The surface that this minibinder covered on its target, a DUF6973 domain-containing protein from Pseudomonadota, was built from helices and an adjoining loop. It combined a largely hydrophobic patch with a more polar stretch bearing several arginines. All structures and binding effects described here were computed rather than measured.

Target sequence: MDFVIKGLLTNLTPSEKIFLISHPSHVTTIRDNANTASREAHRRFARNGLYNGVGDAFRHCYWSAMLARDIGVENATRFTTAHEAYDANPAQERAMDLHNNSVGVAIGEAHPNANDSVLALFCIDALNEEKLMTSLPETGEAY

Starting binder sequence: QKSALEKALETAIKRYEFVQRLIEDVENENDDGDDDDDDDDEFDDEDFYQLLQEIAQELFKMINFLKKKLQ

Co-folded model of the target and the binder:
Amino acid sequence: MDFVIKGLLTNLTPSEKIFLISHPSHVTTIRDNANTASREAHRRFARNGLYNGVGDAFRHCYWSAMLARDIGVENATRFTTAHEAYDANPAQERAMDLHNNSVGVAIGEAHPNANDSVLALFCIDALNEEKLMTSLPETGEAY
Amino acid sequence: QKSALEKALETAIKRYEFVQRLIEDVENENDDGDDDDDDDDEFDDEDFYQLLQEIAQELFKMINFLKKKLQ
Repeated sequence: MDFVIKGLLTNLTPSEKIFLISHPSHVTTIRDNANTASREAHRRFARNGLYNGVGDAFRHCYWSAMLARDIGVENATRFTTAHEAYDANPAQERAMDLHNNSVGVAIGEAHPNANDSVLALFCIDALNEEKLMTSLPETGEAY
Repeated sequence: QKSALEKALETAIKRYEFVQRLIEDVENENDDGDDDDDDDDEFDDEDFYQLLQEIAQELFKMINFLKKKLQ
């Protein structure tokens, strides 16, 4: 059990549930985009990269980009913020995830007609250009 | 002329009906008996079905609460 990678929709936060109750028309899109992002992250990155930064950063960026494309910037920002808003989330990990979500939202906003594969490549570009946070700030790295 | 409570009730009913249609869609896909297409999904059809049922339950409670406030 210690080896299970936490999925994007595992144990939804109360804020995520409130959003879905208020916006049930988005529930299928949110689920499908999360599955697509996780599948692509597993395809592109070794399992330890999904725990340790680069794959996880890509996954958050890509999920958020597809959400912004599909349900709009405001809704994507609200839901991905709700995703990070649980009491057990360490503040530095939350800040890292919120940053990577925001980069993804900007990508989706900029490319409203891009398909999934094209959005994934923009998120890879963001990763390679060091626009994504892949480690916690206490390691001495600057954003 | 509709009150805020009547508008809230109409909204909750529309959301409930939408979620019930999603539940029906999932039930029809499960009747096909093929779950190979979500074997690498982090949030599979069973997880999704449970979520939809939770959403529907909360909307149903809201509808009943609003009906009592109006009557």

The binder met this surface with two helices and the acidic loop between them. Each trial made substitutions in the reference, meaning the best binder so far, and was compared with it.

The first trial, E to P at position 54, was predicted to weaken binding greatly. In the binder's second helix, E54 had formed a salt bridge with target K17, and with proline the complex could no longer be modelled reliably. Proline has neither the charge nor the backbone NH needed for helical hydrogen bonding, so a distorted helix may have added to the loss of the salt bridge.

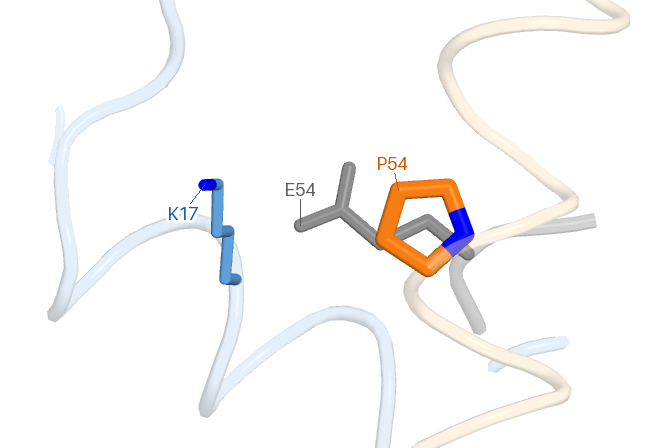
E to P at position 54 near target K17, with the old side chain in gray, the new one in orange and the target in blue. These views use one predicted model apiece and draw its polar contacts as dashes; the text follows the consensus of the predictions, so the two can differ.

Pairing E to R at position 42 with L to R at position 51 was predicted to diminish binding sharply. The binder's loop residue E42 had hydrogen-bonded to target S38 and the backbone of L8 and L9, while L51, in the second helix, lay against target L12 and L20. The variant had no dependable placement. Arginine plausibly suited neither a hydrogen-bond acceptor's site nor a hydrophobic one, although the two effects could not be separated.

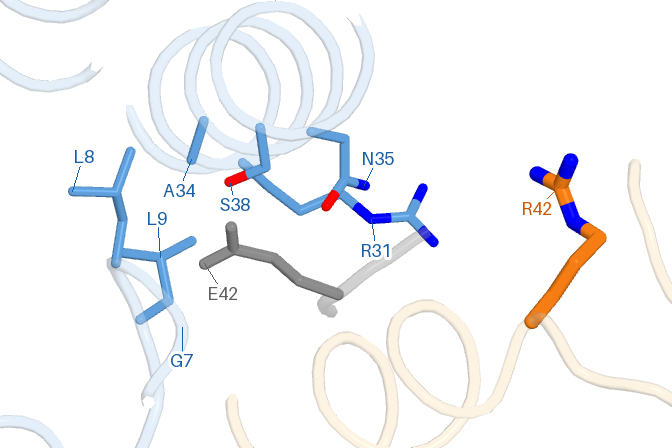
E to R at position 42, overlaid on the earlier pose, with target G7, L8, L9, N35 and S38.

F to M at position 43 was predicted to strengthen binding, and this variant became the reference. Like phenylalanine, methionine in this loop position rested against target L9 and R31 while its backbone hydrogen-bonded to R31 and N35. The differences lay next door. Binder D41 traded its salt bridge with target R39 for one with R59 and gained hydrogen bonds to S38 and H42, while binder E42 lost its contact with target G7 and its hydrogen bond to L8. The more flexible side chain may have let the loop settle better.

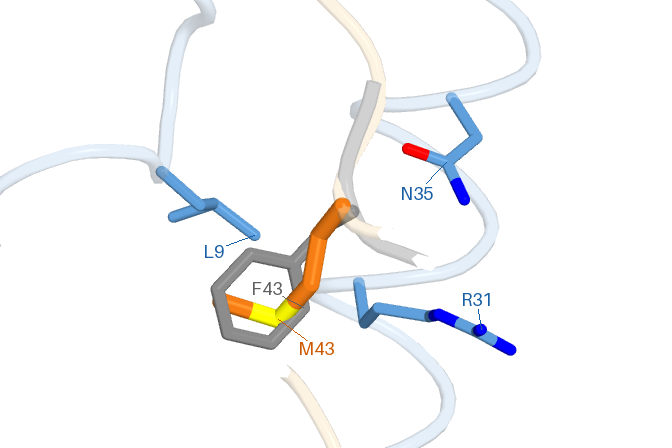
F to M at position 43, with target L9, R31 and N35.

Next came F to W at position 48 with L to F at position 52, a pair predicted to weaken binding. In the second helix, F48 had touched target V27, T28 and R31, and tryptophan exchanged T28 for L9. Position 52 stayed against target V27. The binder shifted, and although its loop found new contacts along target L8 to T10, D41 lost its bonds to target S38, H42 and R59. The combined bulk probably changed how the helix sat.

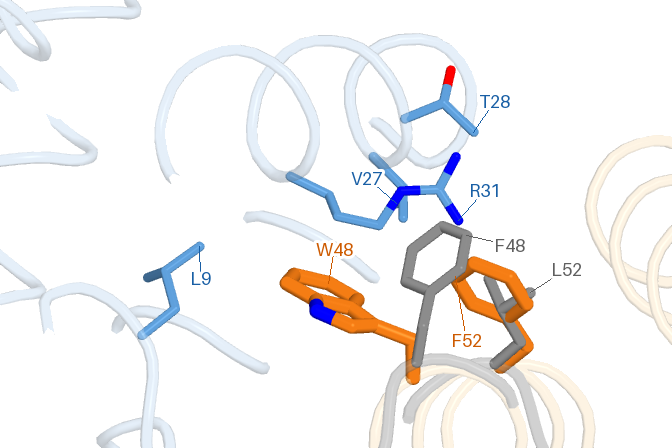
F to W at position 48 and L to F at position 52, with target L9, V27, T28 and R31.

With D to Q at position 47, predicted binding stayed about the same. Neither side chain at this second-helix position made a lasting contact with the target, which probably explained why the charge was dispensable. The substitution was not kept.

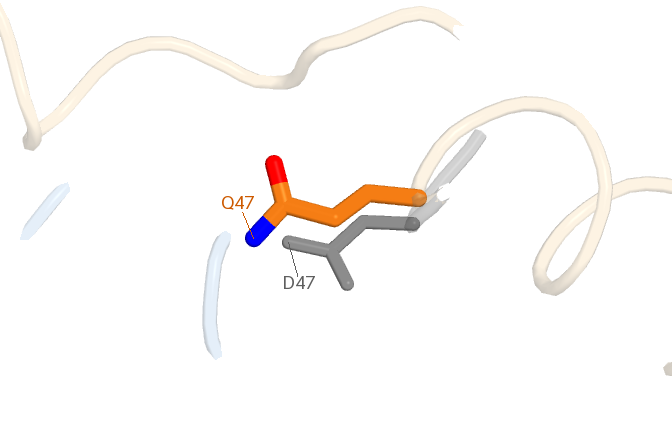
D to Q at position 47, with no target residue close enough to draw.

D to E at position 45, made together with F to E at position 48, was predicted to diminish binding severely. Both second-helix residues had engaged target R31, D45 through a salt bridge and F48 through packing that extended to target V27 and T28. No trustworthy arrangement emerged for the variant. Replacing an aromatic ring with a charge on a partly hydrophobic surface seemed the likelier cause, but the longer acid at position 45 was never tested alone.

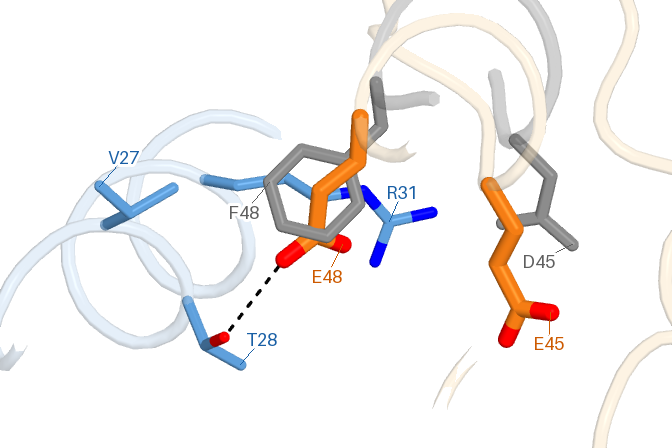
D to E at position 45 and F to E at position 48, with target V27, T28 and R31.

Substituting E to A at position 29 made no appreciable difference to predicted binding. This loop position had no steady partner on the target before or after, and the reference stood.

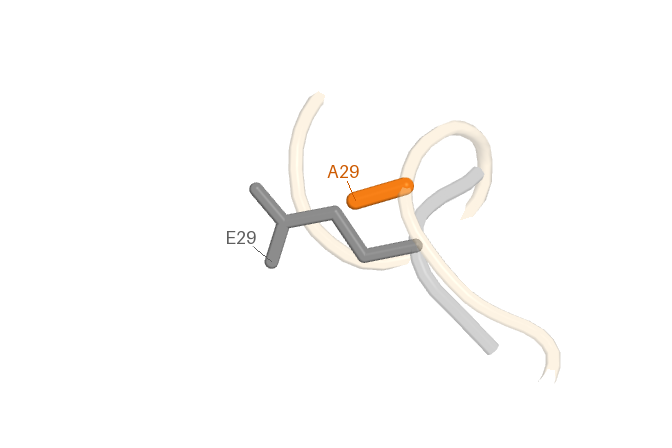
E to A at position 29, with no target residue within drawing range.

D to G at position 41 left predicted binding essentially level. The aspartate had hydrogen-bonded to target S38 and H42 and paired with R59, whereas glycine only grazed N35, S38 and R39. Binder E42 also lost a salt bridge that it made with target R39 in the reference. However, neighbouring binder D40 picked up contacts with target S38, R39 and H42, suggesting that the loop compensated by rearranging. The reference retained D41.

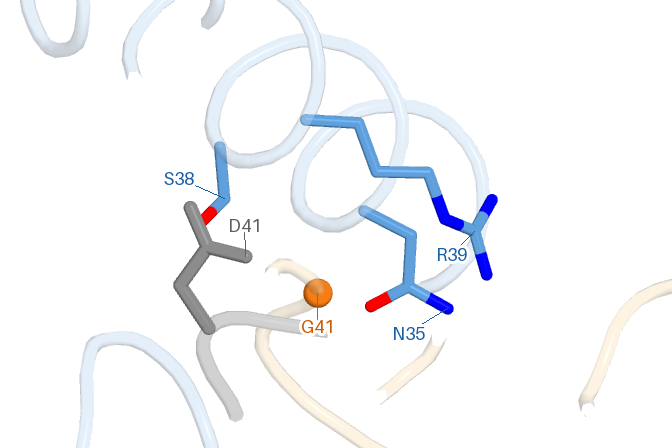
D to G at position 41, with the old binder overlaid on the new pose beside target N35, S38 and R39.

The trial of D to N at position 39 was predicted to have little effect on binding. The aspartate had only brushed target H42, and asparagine sat more fully against it. Elsewhere in the loop, D40 gained a salt bridge with target R47 and D41 lost its backbone hydrogen bond to target S38. These changes may have cancelled out, and the substitution was not carried forward.

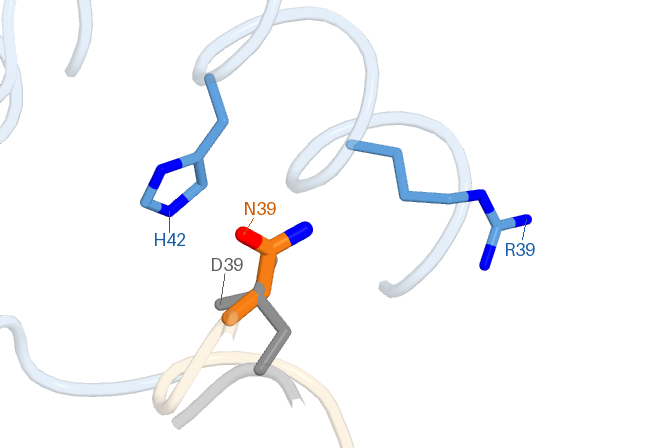
D to N at position 39, with target R39 and H42.

V to W at position 19 was predicted to weaken binding by a large margin. Valine, in the first helix, had rested on target P24, and tryptophan reached I21 and V27 as well. Binder R15 and D40 also gained contacts, but in the second helix L51 lost target L20 and E58 lost target I21. A reasonable inference was that the large ring crowded a patch shared by both helices, so touching more residues did not mean fitting better.

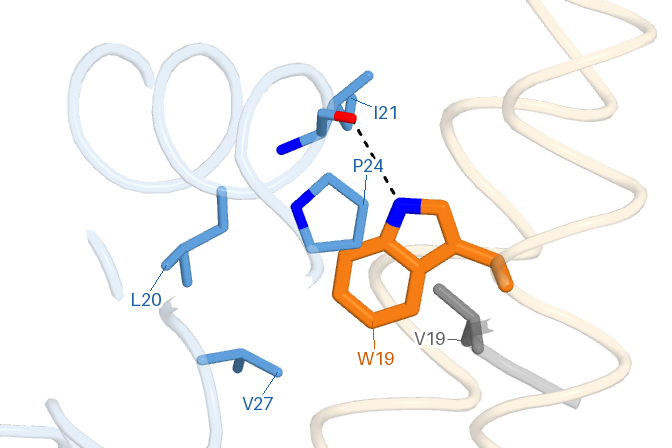
V to W at position 19, with target L20, I21, P24 and V27.

Together, F to I at position 18 and I to M at position 55 were predicted to boost binding, and both joined M43 in the reference. In the first helix, I18 kept the contact with target P24 but gave up S25. In the second, I55 had touched target L20 and I21, whereas M55 spanned L20, P24 and V27, and binder L52 no longer met V27. The long, unbranched methionine may have followed this hydrophobic surface more closely, but neither substitution was tried alone, so the credit belonged to the pair.

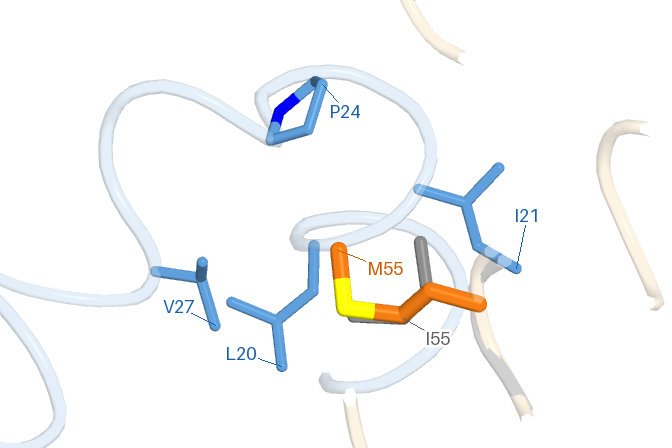
I to M at position 55, with target L20, I21, P24 and V27.

Combining R to F at position 15 with D to W at position 44 was predicted to diminish binding drastically. From the first helix, R15 had lain against target S22 and P24 and hydrogen-bonded to the S22 backbone. In the loop, D44 had bonded to target R31 through its own backbone. The variant could not be placed with confidence. Phenylalanine's inability to donate that hydrogen bond, tryptophan's bulk in the loop, or both could have been responsible.

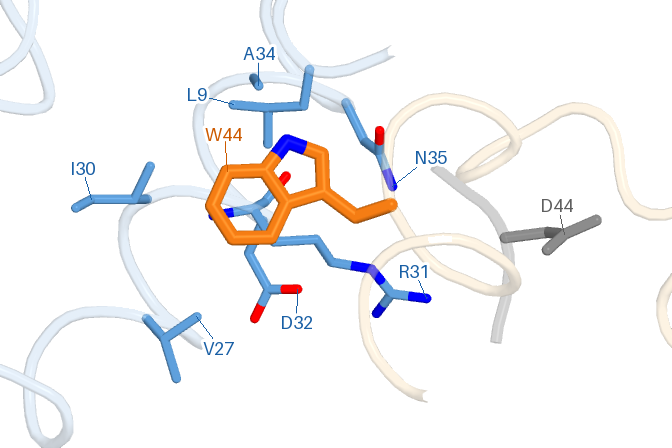
D to W at position 44, overlaid on the earlier pose, with target residues including L9, R31, D32 and N35.

On its own, D to W at position 40 was predicted to weaken binding greatly. The aspartate had made only glancing contact with target I5 and T10, but tryptophan settled against L12, W63 and F79 and the binder shifted. Binder M55 gained target I21, while D41 lost target H42 and E42 stopped packing against target R39. The ring may have drawn the loop toward another hydrophobic site at the expense of its polar contacts.

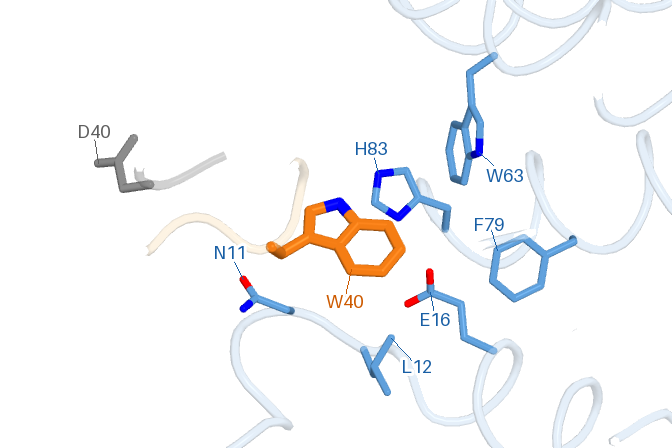
D to W at position 40, with the old binder overlaid on the new pose near target L12, W63 and F79.

Predicted binding hardly moved with K to E at position 67. Neither residue, late in the second helix, engaged the target consistently, so the charge reversal apparently had little to disturb. The reference kept its lysine.

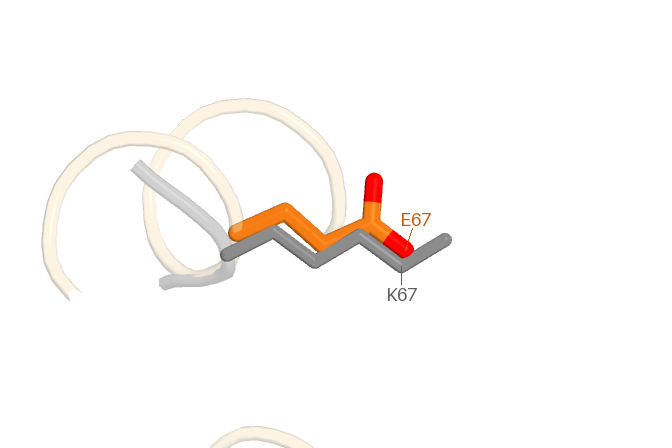
K to E at position 67, with no target residue near enough to show.

D to S at position 44 was predicted to leave binding much as it was, and was not adopted. Serine preserved the loop's hydrogen bond to target R31, as expected for a bond made by the binder's backbone. This suggested that losing the D44 charge was not in itself what had hurt the earlier variant with F15 and W44.

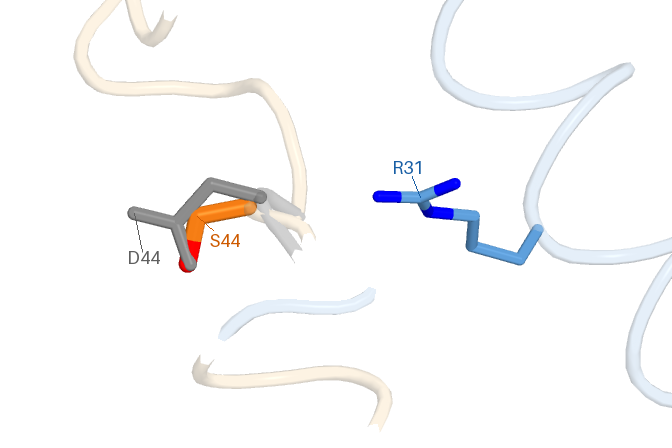
D to S at position 44, with target R31.

For D to I at position 40, the predicted effect on binding was negligible, and the reference stayed. In place of aspartate's faint contacts with target I5 and T10, isoleucine leaned on S38 and H42, while binder E42 lost its packing against target R39. A hydrophobic residue was therefore tolerated here, which pointed to size or shape as tryptophan's problem.

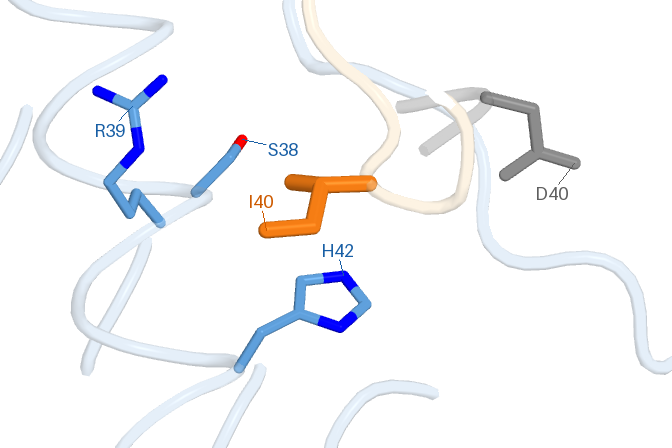
D to I at position 40, with the old binder overlaid on the new pose beside target S38, R39 and H42.

The best design overall carried F to I at position 18, F to M at position 43 and I to M at position 55. It was predicted to bind more strongly than the starting binder, and its interface was modelled with confidence.

Final binder sequence: QKSALEKALETAIKRYEIVQRLIEDVENENDDGDDDDDDDDEMDDEDFYQLLQEMAQELFKMINFLKKKLQ

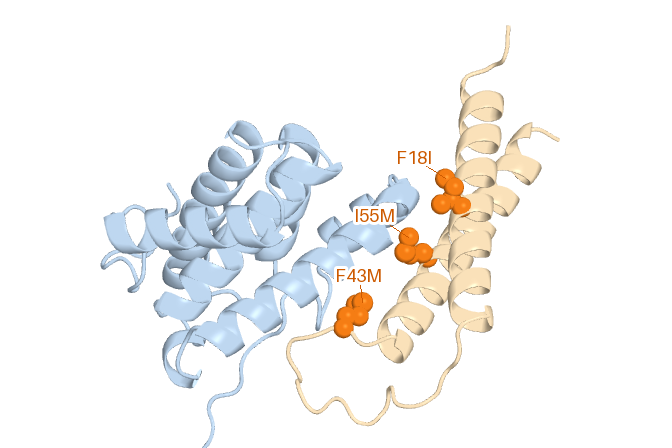
The whole final complex, with the target in pale blue, the binder in pale orange and the side chains that differ from the start as orange spheres.

Taken together, the predictions favored a binder that covered target L12, L20, I21, P24 and V27 with moderately sized hydrophobic side chains: I18 and V19 from the first helix, and F48, L51, M55 and L59 from the second. Beside this patch, binder R15 supplied a hydrogen-bond donor for the backbone of target S22. Target R31 was a hub, met by the binder's flexible M43, aromatic F48, acidic D45 and the backbone of positions 43 and 44. The binder's D41 and E42 paired with target R59 and R39, although the acid at position 41 was replaceable, and positions 29, 39, 40, 44, 47 and 67 each tolerated a substitution without benefit.

The predictions argued against proline at binder position 54 and tryptophan at 19 or 40. With less certainty, because the substitutions came in pairs, they also disfavored charges at hydrophobic positions 48 and 51, arginine at 42, added bulk at 48 and 52, and aromatic rings at 15 and 44.